Nanobody design against a Haliscomenobacter DUF2147 protein

Target, the DUF2147 domain-containing protein from Haliscomenobacter: MKNLLLFAFLLLTSWLAAQNNELSGKWVGVLTQQEGGFRQKYYCELVIQQKGNKITGTTYVSVEKVHAEMAFTGEVNGSVITFKENRIIQYSKLDDMAWCLKWGNLSLRKKGTTWFLEGMWDGQSIYGPCIPGKVFLQKEVPRA

Starting nanobody (VHH), numbered sequentially along the chain: EVQLVESGGGLVQAGGSLRLSCVASGIILDSVLYAWYRQPPGNERDWVATIILDLTAEADSVKGRFTVSRDNAKNTLYLQMNSLEPEDTATYYCWDFSRDIWGQGTLVTVSS

Every structure and binding outcome here comes from computation, not from experiment.

Trial 1. A57S adds a hydroxyl to a CDR2 alanine that rests against target I126 and Y127. The variant is predicted to bind far worse than its parent, the starting design. The model cannot place it reliably, which suggests that this close, nonpolar contact with the target loop tolerates a polar group poorly.

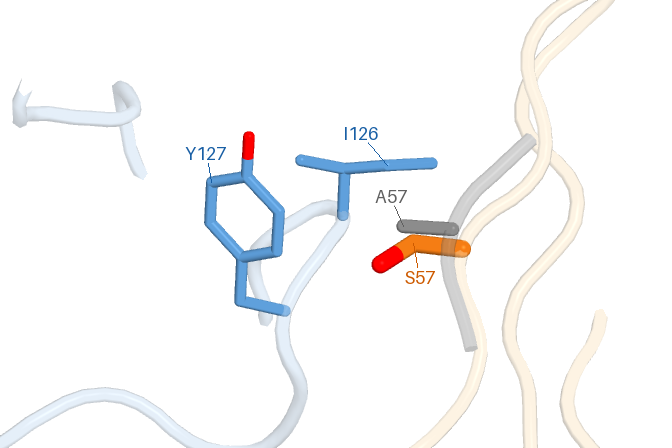
A57S beside target I126 and Y127, with the old side chain gray, the new one orange and target residues blue. Each close-up shows one of several predicted models, with close polar atoms joined by dashes; a bond that most other predictions lack is treated as absent in the text.

Trial 2. V32T alters a CDR1 valine lying against target N86, R87, I88 and L101. The modelled interface deteriorates sharply. T32 hydrogen-bonds to the N86 backbone and binder S98 now meets N86, but the valine's packing disappears. The two side chains are similar in shape, so lost hydrophobicity is the likely cause.

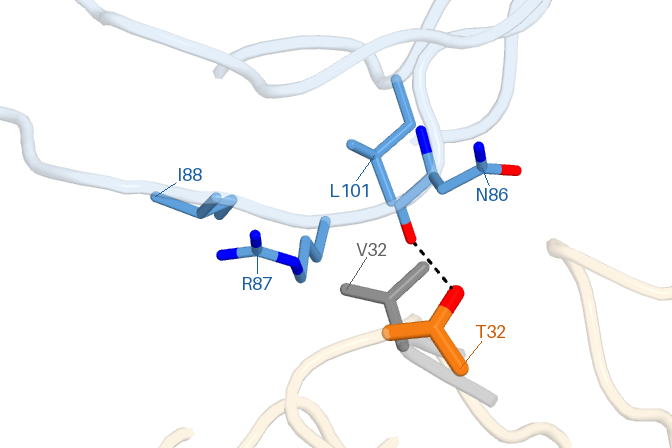
V32T with target N86, R87, I88 and L101.

Trial 3. L55M replaces a CDR2 leucine that only grazes target Y91 and I126. Predicted binding is essentially unchanged, and the parent stays. Methionine makes the same faint contacts, as might be expected at the rim of an interface.

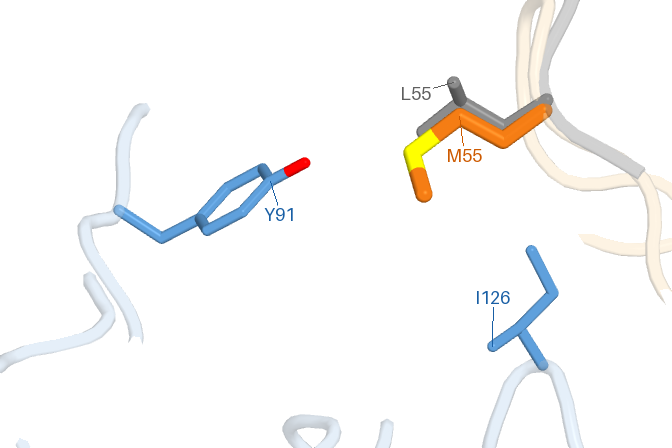
L55M near target Y91 and I126.

Trial 4. L33Y puts an aromatic ring in CDR1, where leucine sits against target L101 and Q124. By the model, this variant is much less likely to bind. No dependable binding arrangement emerges, perhaps because tyrosine is too large for the space.

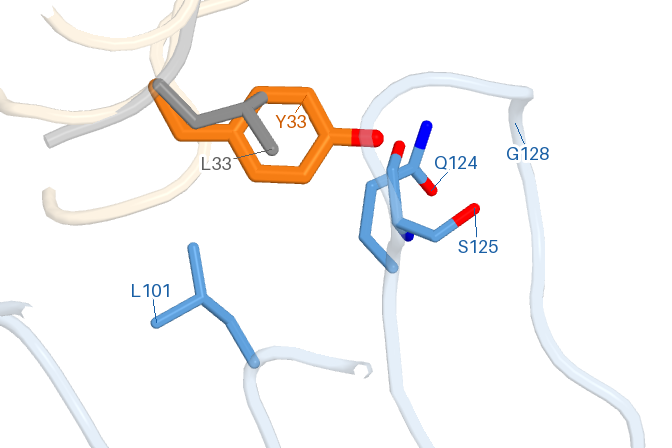
L33Y laid onto the parent's pose, with target L101, Q124, S125 and G128.

Trial 5. V32L+L55E+T56R changes the valine on target N86, R87, I88 and L101, along with two CDR2 residues: L55 skims target Y91 and I126, and T56 skims I126. Together they are predicted to destabilize the complex. All three keep their partners, and binder T50 gains a hydrogen bond to target Q124, so the contacts do not explain the decline.

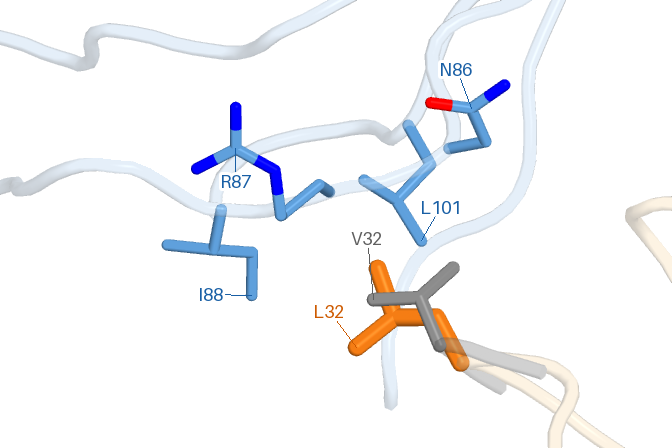
V32L among target N86, R87, I88 and L101.

Trial 6. L55F enlarges the CDR2 leucine that lightly touches target Y91 and I126. The variant is predicted to bind worse. F55 brushes only I126; a rigid ring may fit this edge less easily than leucine or methionine, though such faint contacts are thin evidence.

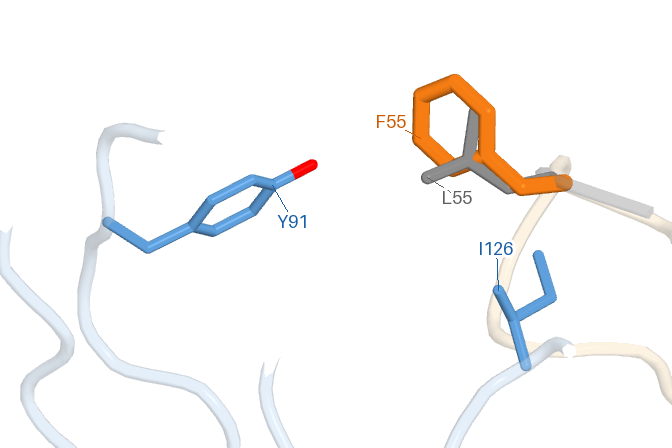
L55F near target Y91 and I126.

Trial 7. T50K replaces a CDR2 threonine that lies against target I126 and hydrogen-bonds to its backbone. The replacement is predicted to destabilize the complex severely. The nanobody has no credible placement, probably because a long, charged lysine cannot reproduce threonine's short-range fit against the loop.

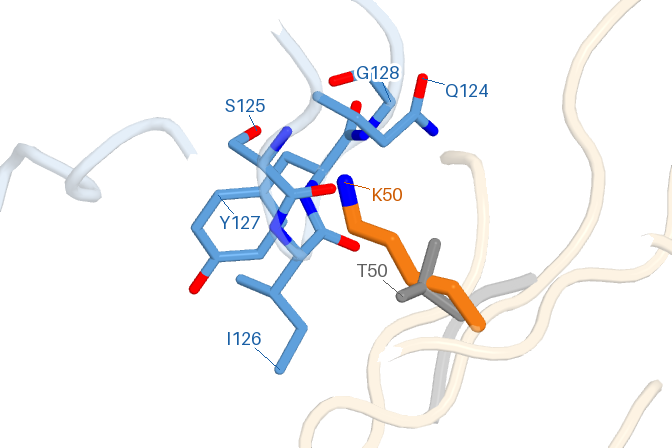
T50K laid onto the parent's pose, with target Q124, S125, I126, Y127 and G128.

Trial 8. F97Y adds a hydroxyl to a CDR3 residue that contacts target K84, L101, W103 and Q124 and hydrogen-bonds to K84 through its own backbone. The modelled interface improves, and this variant becomes the parent. Y97 keeps those interactions and adds a hydrogen bond to the backbone of target E85. The gain likely comes from satisfying a polar group on the target strand without giving up ring packing.

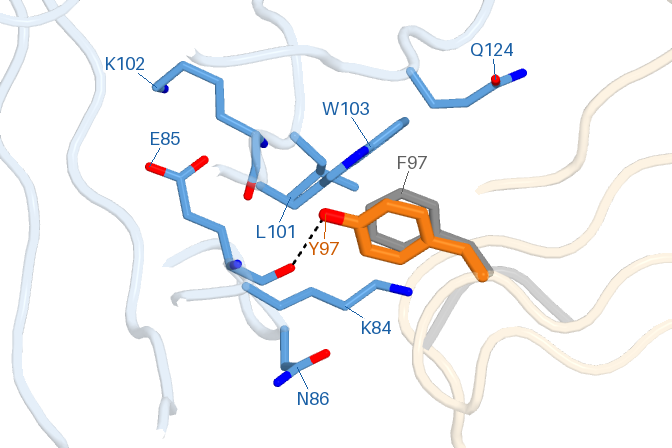
F97Y with target K84, E85, L101, W103 and Q124.

Trial 9. S98D places a negative charge in CDR3, where serine makes marginal contact with target K84 and N86. By the model, the variant is less likely to bind. D98 forms a backbone hydrogen bond to K84, so the contacts offer no clear cause. One possibility is the cost of partly removing water from a carboxylate.

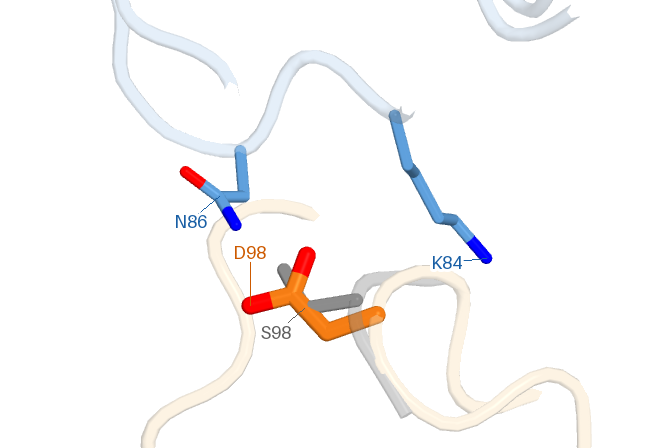
S98D beside target K84 and N86.

Trial 10. V32F+L33R+Y97L changes three packed residues. V32 meets target N86, I88 and L101; L33 meets L101 and Q124; and Y97 spans K84, L101, W103 and Q124 while bonding to the E85 backbone. Predicted binding is far worse. The model finds no convincing complex. Crowding, a buried charge or loss of the tyrosine ring could each contribute, but their effects cannot be separated.

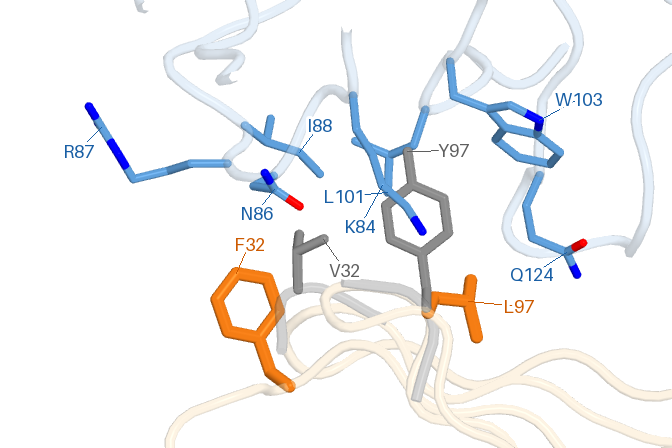
Y97L and V32F laid onto the parent's pose, with target K84, N86, I88, L101, W103 and Q124.

Trial 11. W95Y+Y97F+D100S alters CDR3, where W95 rests on target Q124, Y97 has its ring contacts and bond to target E85, and D100 just reaches target K84. The modelled interface deteriorates greatly. The binding geometry is too uncertain to assign contacts. Undoing trial 8 probably contributes, but the starting design docks with F97, so the smaller ring at 95 or the change at 100 is also suspect.

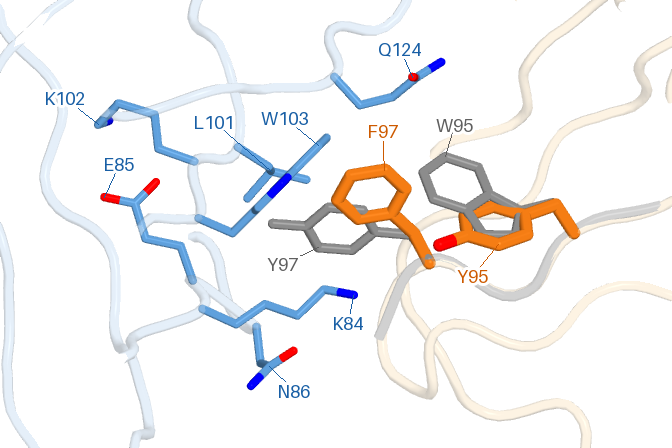
Y97F and W95Y laid onto the parent's pose, with target K84, E85, L101, W103 and Q124.

Trial 12. I52E+L55E+S98D introduces three acidic residues. In CDR2, I52 lies against target I126 and L55 grazes Y91 and I126; in CDR3, S98 grazes target K84 and N86. The combination is predicted to stabilize the complex and becomes the parent. E52 reaches target I88 as well as I126, E55 stays peripheral, and D98 settles against N86. Since S98D alone is unfavorable, the wider reach of E52 is a plausible explanation, although no variant isolates it.

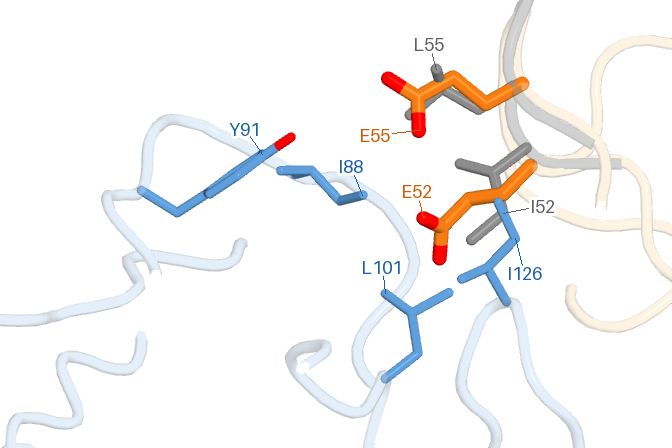
I52E and L55E with target I88, Y91, L101 and I126.

Trial 13. D100H replaces the CDR3 aspartate at the fringe of target K84. The variant is predicted to bind worse. H100 contacts target K84 and W103, and binder Y97 gains a hydrogen bond to the target K102 backbone, while the backbone bond to K84 passes from Y97 to binder D98. This suggests a shift in CDR3 that costs more than the added contacts return.

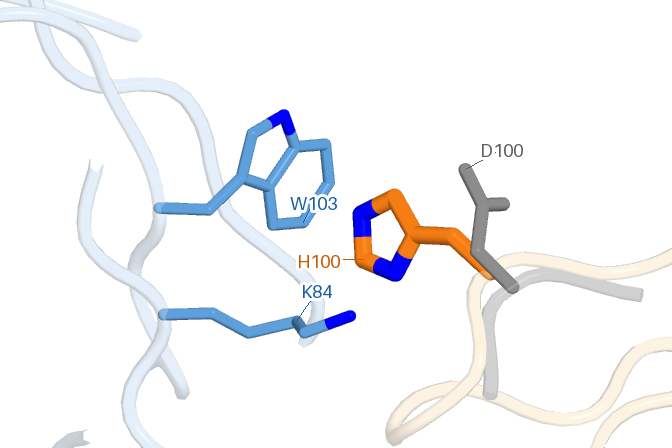
D100H beside target K84 and W103.

Trial 14. L33S+T50A+D98E touches all three CDRs: L33 sits on target L101 and Q124, T50 holds I126 by packing and a hydrogen bond, and D98 leans on N86. By the model, the result is far less likely to bind. S33 scarcely reaches L101, and A50 loses the hydrogen bond and only skims I126. E98 keeps N86 and adds a backbone bond to target K84. The two shortened side chains are the likeliest cause, in unknown proportion.

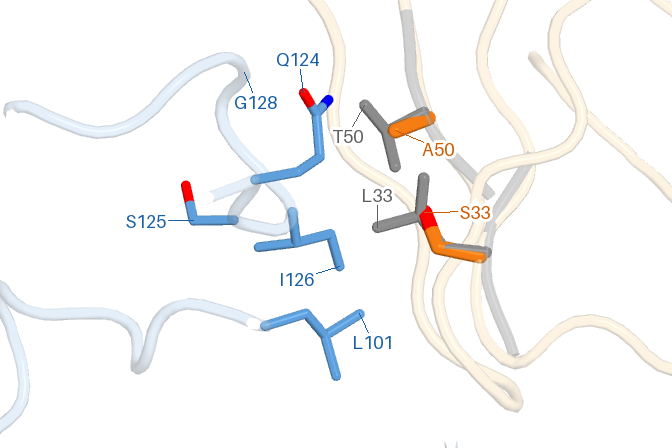
T50A and L33S with target L101, Q124, S125, I126 and G128.

Trial 15. D98N removes the charge from the CDR3 residue resting on target N86. This variant is predicted to bind better and takes over as parent. N98 retains the packing and adds a hydrogen bond to the N86 backbone. An amide can donate a hydrogen bond where a carboxylate cannot, which probably suits this strand.

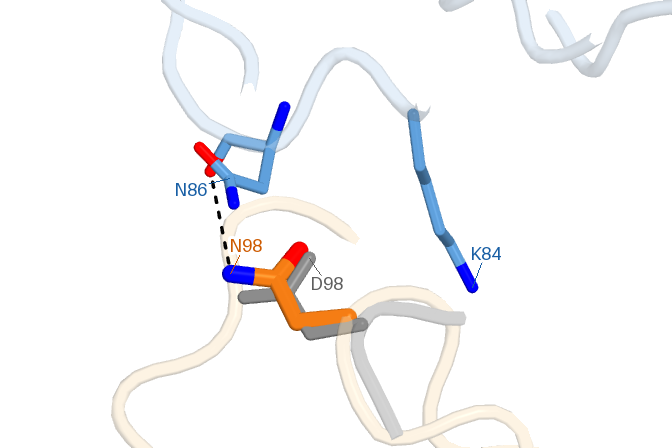
D98N beside target K84 and N86.

Trial 16. Y97N replaces the CDR3 tyrosine that now contacts target K84, E85, L101, W103 and Q124, with hydrogen bonds to K84 and E85. The modelled interface deteriorates. N97 keeps the backbone bond to K84 and adds a further hydrogen bond to it, but the ring packing and E85 bond vanish. Binder W95 picks up W103, while binder V32 loses target N86. A polar contact apparently cannot make up for the broad aromatic surface.

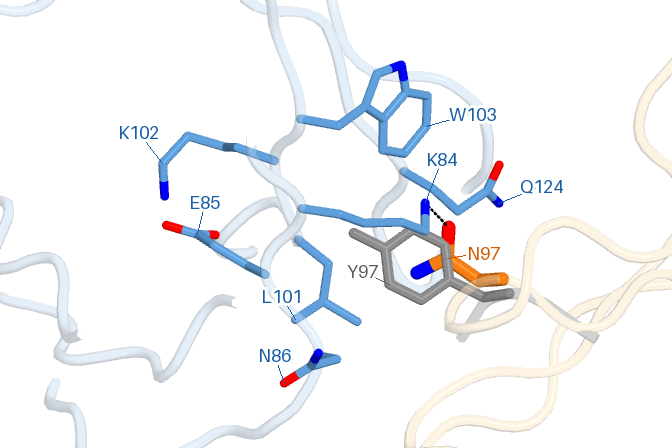
Y97N with target K84, E85, L101, W103 and Q124.

Trial 17. Y97D puts an acid in place of the same tyrosine, set among target K84, E85, L101, W103 and Q124. It is predicted to destabilize the complex, so the parent stays. D97 forms a salt bridge with K84 and gives up the tyrosine's other interactions. Binder V32 trades target N86 for R87, binder L33 and W95 gain target S125 and W103 respectively, and binder E52 loses target I88. Again, the tyrosine seems worth more than a polar link to the lysine.

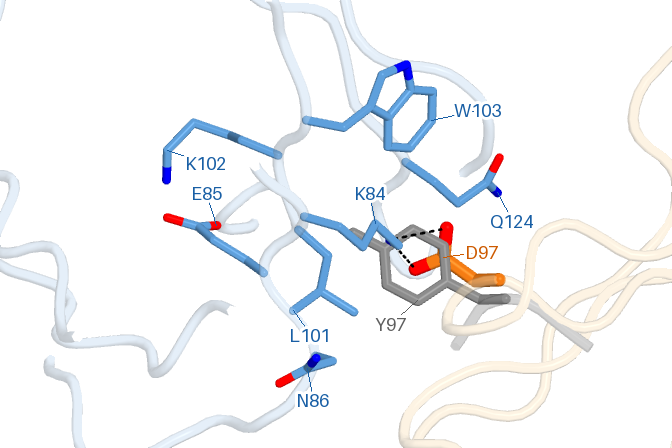
Y97D with target K84, E85, L101, W103 and Q124.

The best design comes from trial 15 and carries I52E+L55E+F97Y+S98N. Its interface is modelled with confidence, and it is predicted to bind far better than the starting nanobody.

Final sequence: EVQLVESGGGLVQAGGSLRLSCVASGIILDSVLYAWYRQPPGNERDWVATIELDETAEADSVKGRFTVSRDNAKNTLYLQMNSLEPEDTATYYCWDYNRDIWGQGTLVTVSS

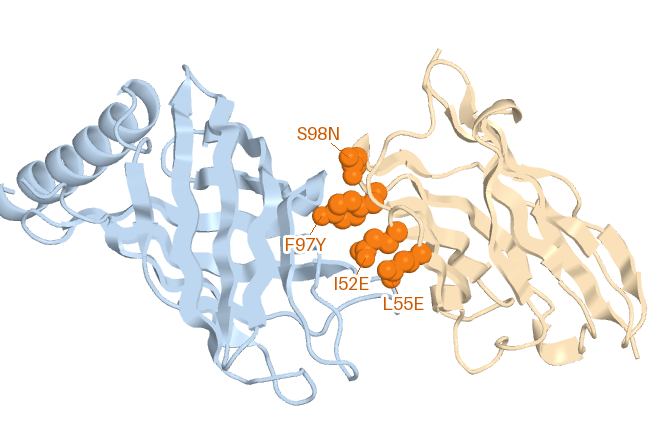
The whole final complex, with the target pale blue, the binder pale orange and the side chains that differ from the start as orange spheres.

Against this target, the predictions favor close nonpolar packing supplemented by hydrogen bonds to the target backbone. On the target strands, they favor tyrosine at binder position 97, covering K84, L101, W103 and Q124 and bonding to E85, and a neutral asparagine at 98, bonding to N86. Binder V32 and L33 supply modestly sized aliphatic side chains around target I88 and L101.

At the target loop around I126, they favor small binder residues: threonine at 50 for its hydrogen bond and alanine at 57. Binder Y37 and W95 meet target Q124, and binder W47 covers target Y127 to P129, though none of these aromatics is tested alone. Glutamates at binder positions 52 and 55 are supported only as part of a combination, with 55 remaining peripheral.

The predictions disfavor hydroxyls at binder positions 32 and 57, aromatic rings at 33 and 55, lysine at 50, aspartate at 98, histidine at 100 and small polar residues at 97. In these models, a new hydrogen bond or salt bridge does not repay the loss of existing packing.